# Shaping a minibinder for a Cellulomonas DUF2087 protein

A tryptophan, next to last in the chain and followed by a phenylalanine, was the landmark of our site. Around that aromatic pair lay acidic side chains and proline-bearing loops. They belonged to our target, a DUF2087 domain-containing protein from Cellulomonas.

Here is the target sequence, possibly one domain of the protein: MDASLAHVCPAEKFLEHGRLVRTPRRLDDRALVLEHLASRLLAPGEKAAETSLTERLAAVTDDPVRLRRDLVEAGLVGRRRDGSEYWRERPTGHDDEPGARPGPEDAWF

And here is the starting minibinder, 70 residues long: QHRRDARELRRVGRRVIRVAARYSPEIEAKLRALLREYLETGASNPDFYPTFIRRMRRLFRRIRAKIAAQ

A model of the two together, with the target as the first chain:
Amino acid sequence: MDASLAHVCPAEKFLEHGRLVRTPRRLDDRALVLEHLASRLLAPGEKAAETSLTERLAAVTDDPVRLRRDLVEAGLVGRRRDGSEYWRERPTGHDDEPGARPGPEDAWF
Amino acid sequence: QHRRDARELRRVGRRVIRVAARYSPEIEAKLRALLREYLETGASNPDFYPTFIRRMRRLFRRIRAKIAAQ
Repeated sequence: MDASLAHVCPAEKFLEHGRLVRTPRRLDDRALVLEHLASRLLAPGEKAAETSLTERLAAVTDDPVRLRRDLVEAGLVGRRRDGSEYWRERPTGHDDEPGARPGPEDAWF
Repeated sequence: QHRRDARELRRVGRRVIRVAARYSPEIEAKLRALLREYLETGASNPDFYPTFIRRMRRLFRRIRAKIAAQ
């Protein structure tokens, strides 16, 4: 269901060149930013090592530890207790956008 | 709804695997692993099934195109 492939993304007012440069002050805006970033950081079904996720986080924020915590607390990202693997806990409306994290099958060809 | 989506993911996945087997045994093996991951993830959160089904359908088209280009 989604016509929200609309060309306007509310989260983009907090981003410059894909990087989070403004802190959302409203909870609604924060949720929109977190969903947008989750789709760019982890593909649905992907299991990522902490070091890989940290590199991706560093590319989009000056505070990777905080963003990672925010994504986990929002229920967008899950992790093993020992921190060895991270994954997506739920889909977002951004998962089919061109900027979304590609799945492993994109490398097969 | 969840069972229906899981059944559709299995159906589409098996279809893609059959085509992949004619194209590349290496891609067939990777695809079986991917389908397993998708089914496991969907069992934990069924909201993912529509995304996985769309991705499998896209992959089916991509493999068919590669075969047609041979």

Every structure here was modelled, and every verdict on binding was computed from the modelled interface, not measured.

At the outset, the binder's second helix lay against target W108, while its third ran from target P91 and P44 to F109. We'll compare each candidate with the parent, meaning the best design up to that point.

## 1. I63T

We began in helix 3, where binder I63 rested against target F109, and the mutation made it threonine. Computed binding fell sharply, and the binder could not be placed with confidence. A smaller, more polar side chain probably made a poor partner for the aromatic ring.

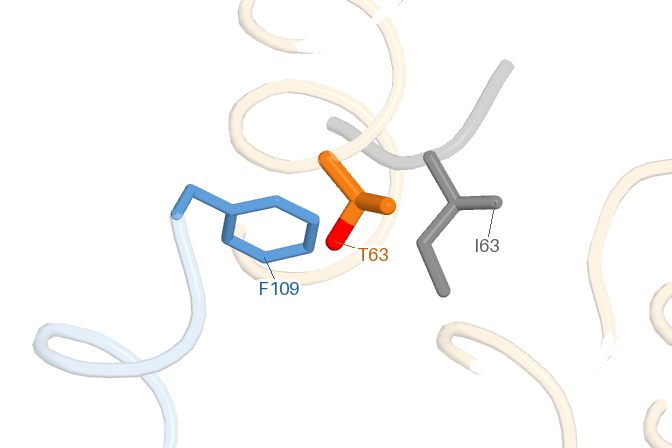
I63T laid onto the parent's pose, with the old side chain gray, the new one orange and target F109 blue. Only one of the repeated predictions is pictured each time, with dashes for its possible hydrogen bonds; a bond that most other predictions lack is treated as absent in the text.

## 2. L59E

One turn back, binder L59 touched target E105, W108 and F109. With glutamate there, the candidate ranked far lower, and no reliable pose emerged. The likely problem was a negative charge pushed between aromatic rings and next to another acid.

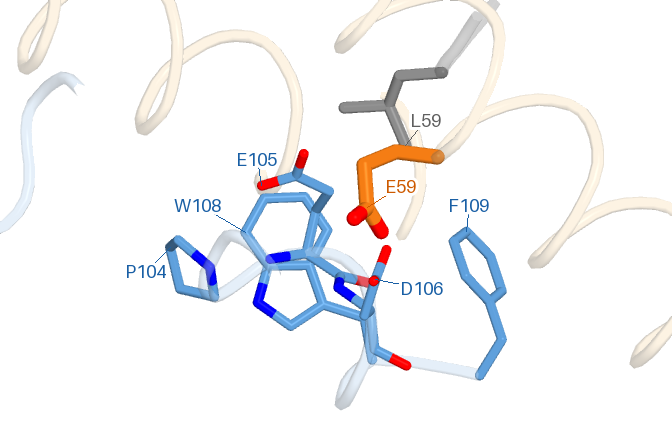
L59E on the parent's pose, among target P104, E105, D106, W108 and F109.

## 3. K30Y

Over in helix 2, binder K30 lay along target W108. Its tyrosine variant underperformed in silico.

Y30 packed against target E105 and W108 and hydrogen-bonded to E105, which also gained a salt bridge from binder R55. But binder L31 and L34 came off W108, and binder E37 lost its salt bridge to target K47. The ring may have made its contacts at its neighbors' expense.

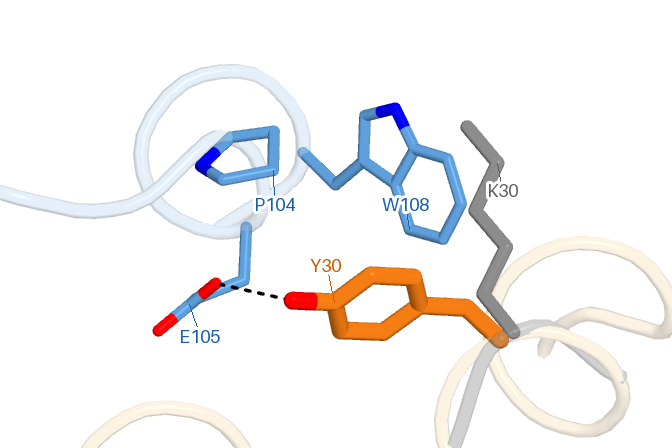
K30Y near target P104, E105 and W108, with the parent laid onto the new pose.

## 4. D47E

Binder D47, early in helix 3, leaned on target P91. Lengthening it to glutamate was predicted to be tolerated, with no real gain. E47 kept both the charge and the proline contact, which presumably explained the tie.

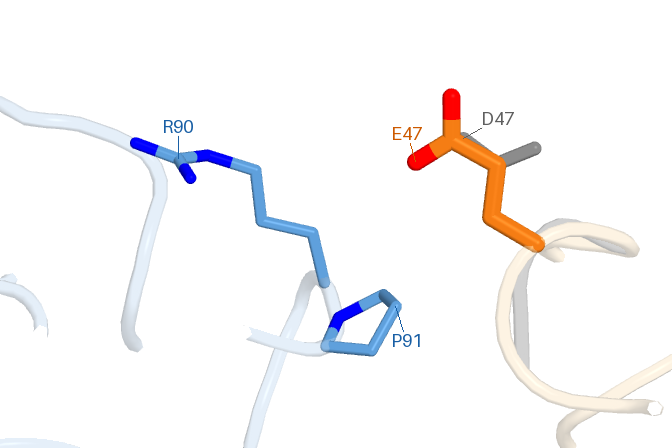
D47E beside target R90 and P91.

## 5. R62M

Binder R62, in helix 3, formed a salt bridge with target D106 and packed against F109. Methionine in its place was predicted to be severely damaging, leaving no trustworthy pose. You might blame the lost charge, but one substitution could not separate losing arginine from gaining methionine.

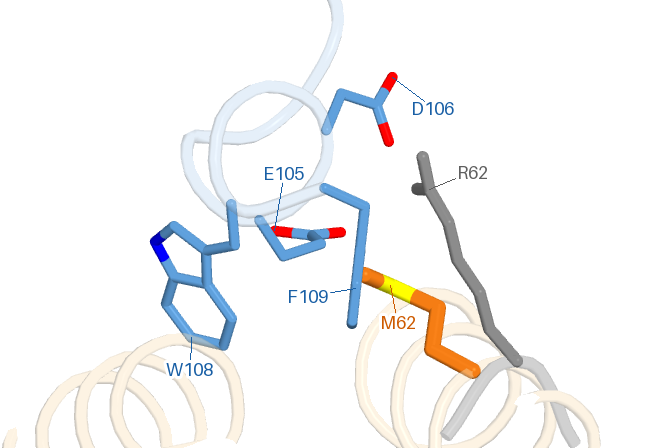
R62M on the parent's pose, near target E105, D106, W108 and F109.

## 6. R54G

Another helix 3 arginine, binder R54, lay against target D96 and formed a salt bridge with it. Cutting it down to glycine left computed binding about level.

G54 made no steady contact. The binder also lost the contacts of I27 with target F109, E37 with target K47, and F52 with target G45. However, binder R55 took up a salt bridge to D96, which may have compensated.

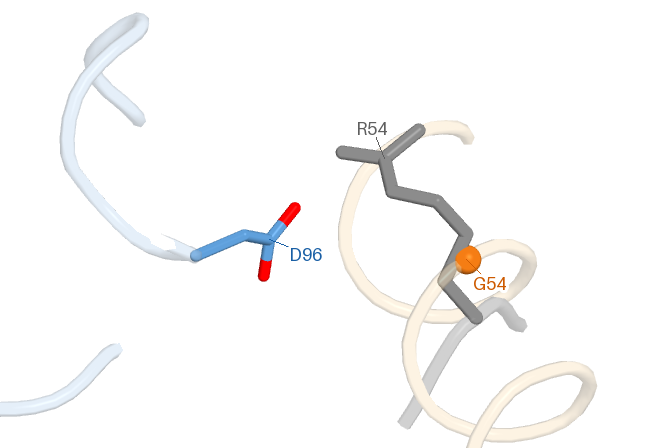
R54G next to target D96.

## 7. F48M

Now consider binder F48, in helix 3, nestled between target P44 and the stretch from R88 through P91. Changing it to methionine was expected to reduce affinity greatly. No convincing complex formed, perhaps because a flexible chain could not replace a broad, flat ring between prolines.

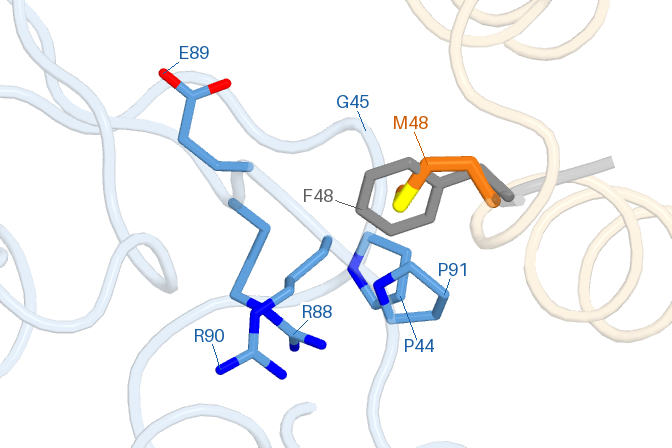
F48M on the parent's pose, with target P44, G45 and R88 through P91.

## 8. N45T

In the loop before helix 3, binder N45 hydrogen-bonded to the backbone of target E89. The threonine candidate ranked alongside the parent. T45 only grazed E89, and the bridge from binder E37 to target K47 disappeared, so neither original interaction seemed essential.

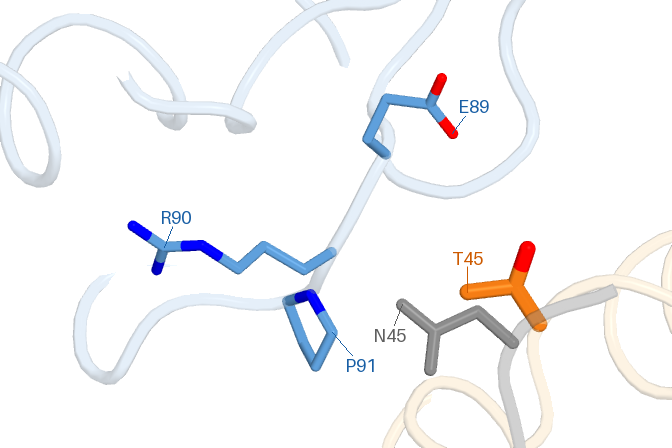
N45T near target E89, R90 and P91.

## 9. F48H

Next, histidine replaced binder F48 in its niche between target P44 and R88 through P91. This candidate underperformed badly in silico, and its placement was uncertain. Apparently a ring alone was not enough, histidine being smaller and more polar than phenylalanine.

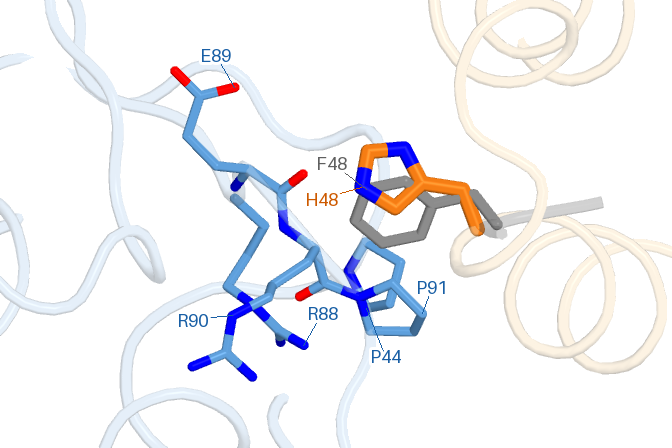
F48H on the parent's pose, with target P44 and R88 through P91.

## 10. N45H

Histidine was also tried at binder N45, the loop residue bonded to the backbone of target E89. Computed binding went up, and this candidate became the parent.

H45 both hydrogen-bonded to E89 and packed against it, although binder E37 lost its bridge to target K47. The ring plausibly added packing surface that neither asparagine nor threonine offered.

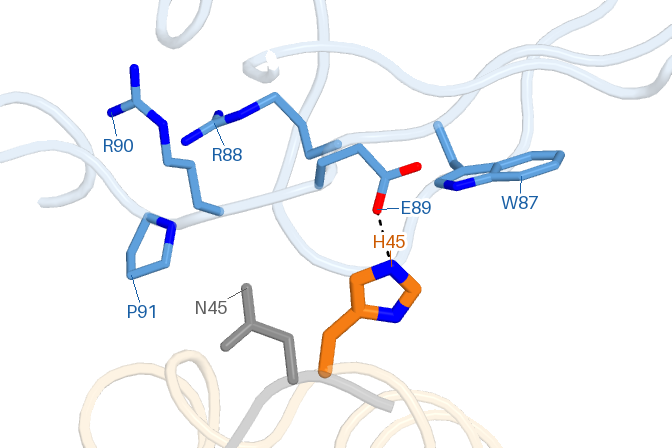
N45H alongside target W87 through P91.

## 11. K66Y

With H45 carried forward, tyrosine replaced binder K66, which touched target F109 from late in helix 3. The ranking hardly moved. Y66 lay against F109 too, suggesting that a ring and lysine's hydrocarbon stem served about equally there.

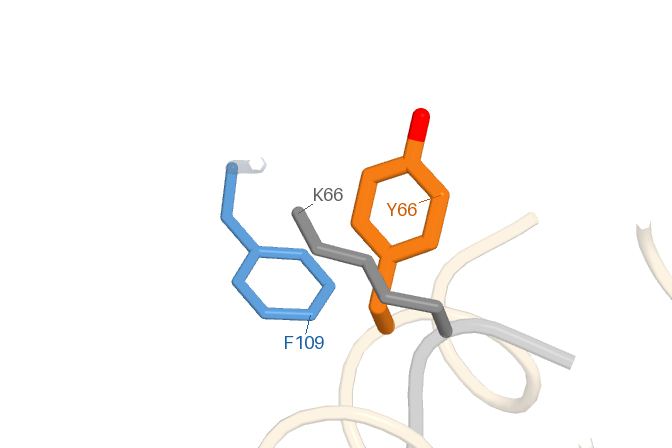
K66Y beside target F109.

## 12. I63P

Binder I63, another partner of target F109, was changed to proline. The candidate ranked far below the parent and had no dependable pose. Proline lacks the backbone hydrogen a helix needs, so it probably distorted helix 3 and, like threonine, gave up isoleucine's hydrophobic fit.

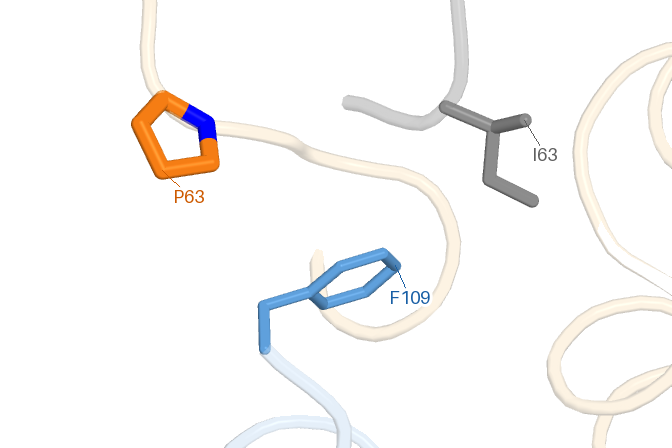
I63P on the parent's pose, next to target F109.

## 13. L35F

Binder L35, in helix 2, had no lasting contact with the target. Phenylalanine there was predicted to be neutral. F35 also stayed out of the interface, likely why it mattered little, though neighboring L34 picked up a contact with target E105.

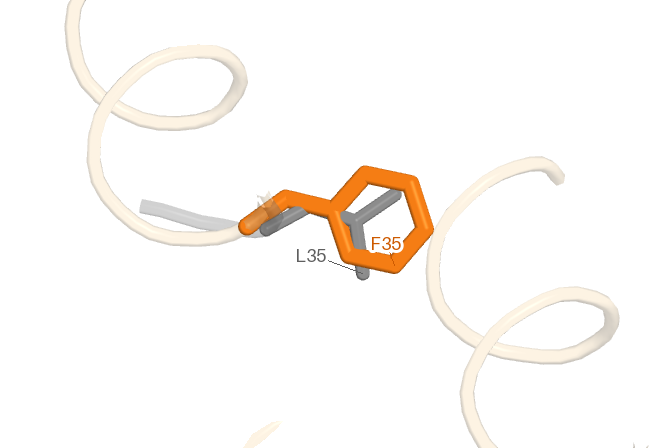
L35F, with no target residue close enough to draw.

## 14. I27L

Earlier in helix 2, binder I27 sat against target W108. Swapping it for leucine left computed binding essentially unchanged. L27 still met the tryptophan, which seemed indifferent to where this hydrophobic side chain branched.

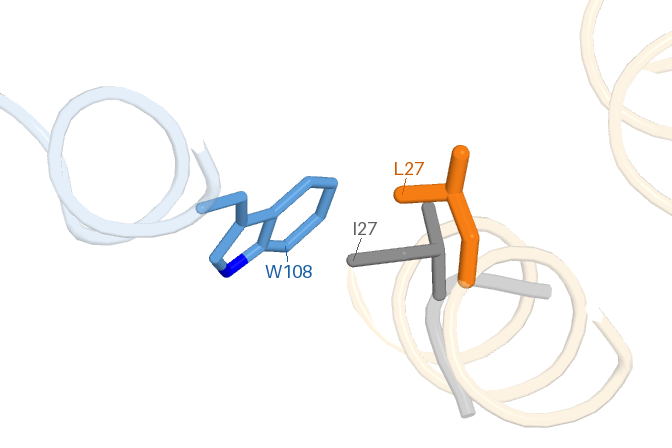
I27L beside target W108.

## 15. Y38F

Binder Y38, in helix 2, only brushed target P44 and E105, and phenylalanine removed just its hydroxyl. This mutation was expected to enhance affinity, and it joined H45 in a new parent.

F38 itself scarcely reached E105, but other contacts changed. Binder L34 gained packing on target E105. Binder R55 gave up packing on target P44 and a hydrogen bond to the D95 backbone, and instead bonded to the P44 backbone and formed a salt bridge with E105. Removing the hydroxyl may have let that arginine settle more favorably.

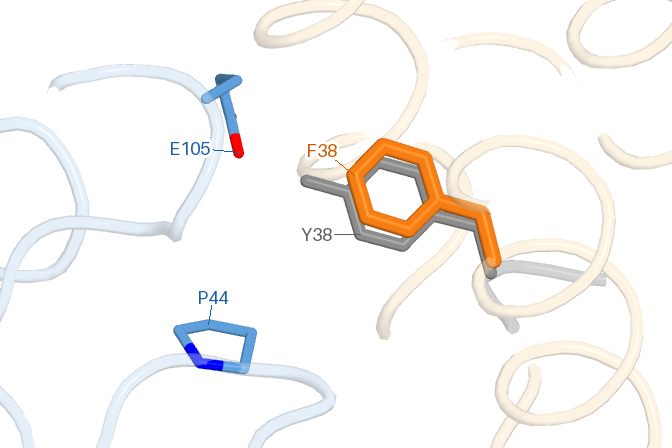
Y38F near target P44 and E105.

## 16. Q1N

The binder's first residue, Q1, made no stable contact with the target. With asparagine there, the candidate matched the parent in silico. N1 made none either, as you might expect for a conservative change away from the interface.

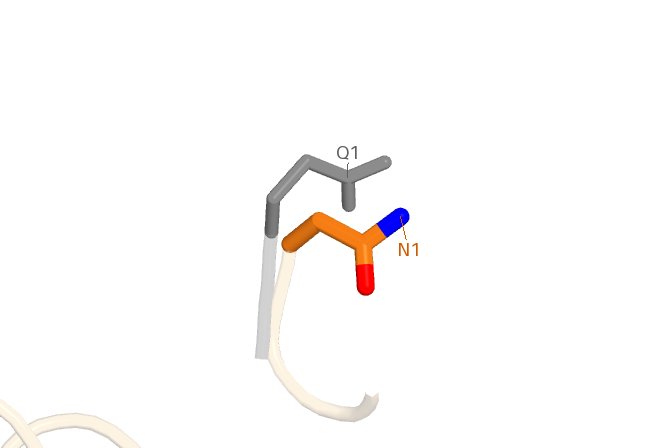
Q1N, with no target residue near enough to show.

## 17. F48I

We returned to binder F48, still between target P44 and R88 through P91, this time with isoleucine. Computed binding dropped steeply.

The pose shifted, leaving I48 on target P91 and T92. Binder T41 and F52 moved onto P91, and binder T51 onto target D96, while binder H45 lost target E89 and binder D47 lost P91. Together with methionine and histidine, this suggested that the niche needed a side chain at once large, flat and nonpolar.

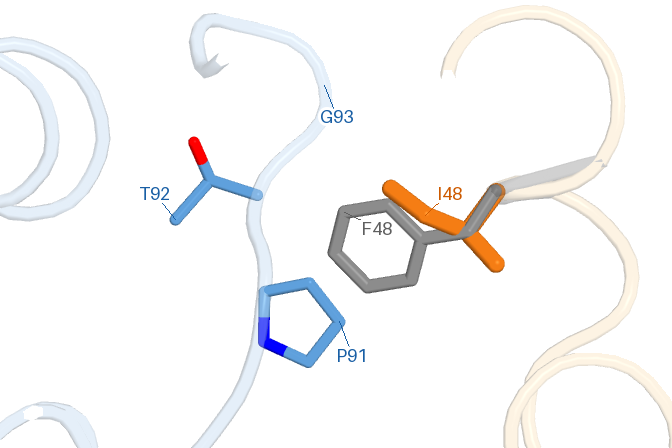
F48I near target P91, T92 and G93, with the parent laid onto the new pose.

## 18. R62A

Binder R62, bridging to target D106 and touching F109, was now trimmed to alanine. The mutation was predicted to be tolerated, with the ranking about the same.

A62 kept contact with F109 without the salt bridge, so the charge appeared dispensable, at least in this parent. The contacts did not explain why methionine, tried in the starting design, had fared so much worse.

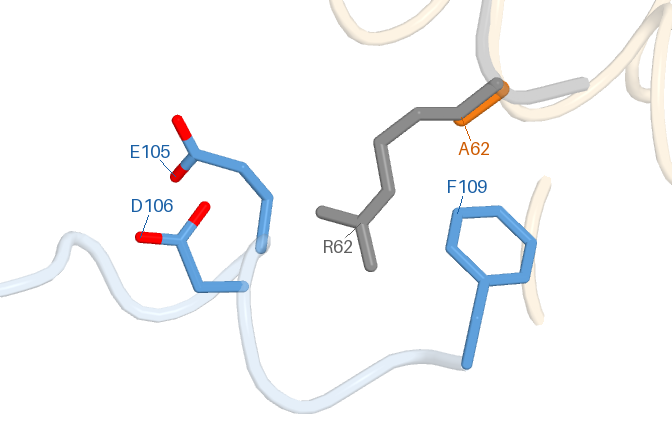
R62A near target E105, D106 and F109.

## 19. K30F

Phenylalanine replaced binder K30, the helix 2 lysine lying on target W108. The candidate ranked much lower.

F30 touched target P104, E105 and W108, and binder E26 reached W108, but binder L31, L34 and L59 all lost that tryptophan. As with tyrosine, a rigid ring here seemed to crowd the leucines away from it.

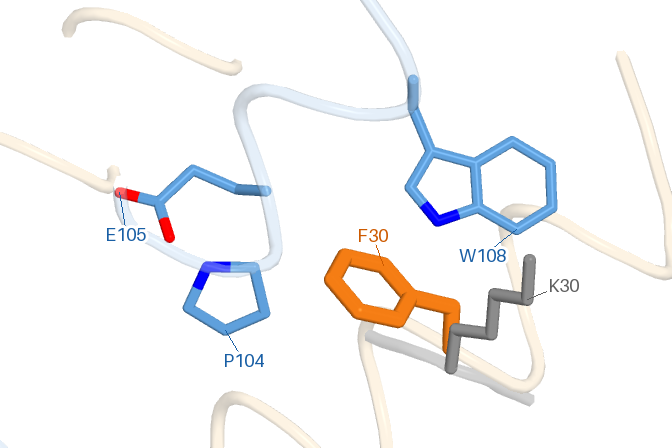
K30F near target P104, E105 and W108, with the parent laid onto the new pose.

## What this target wanted

The best design overall was candidate 15, carrying N45H and Y38F. It far outperformed the start in silico, and its interface was predicted with confidence.

Here is its sequence: QHRRDARELRRVGRRVIRVAARYSPEIEAKLRALLREFLETGASHPDFYPTFIRRMRRLFRRIRAKIAAQ

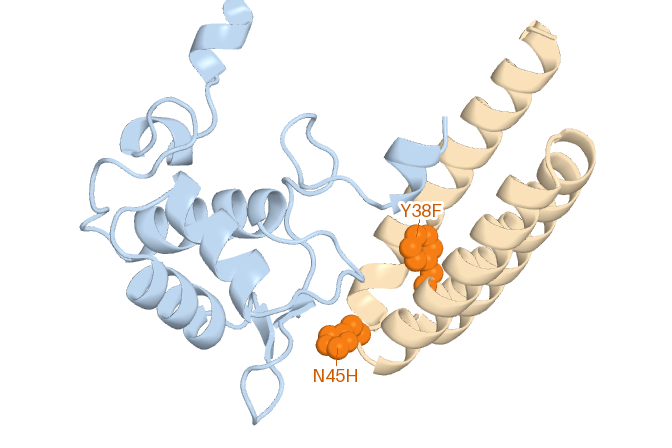
The final complex, with the target pale blue, the binder pale orange and the side chains from N45H and Y38F as orange spheres.

So what should you take home? The predictions favored two nonpolar anchors. One was phenylalanine at binder position 48, between target P44 and R88 through P91. The other was an aliphatic cradle for target W108 and F109, built from binder L59 and I63 together with L31, L34 and either isoleucine or leucine at 27.

Around those anchors, they favored histidine at binder position 45, to pack on and hydrogen-bond to target E89, and phenylalanine over tyrosine at 38, with binder R55 paired to target E105. The mutations tried at binder positions 1, 35, 47, 54 and 66 made little difference, while position 62 gave mixed results and called for caution.

The predictions argued against an acid at binder position 59, threonine or proline at 63, an aromatic ring at 30, and any of the tested replacements for F48.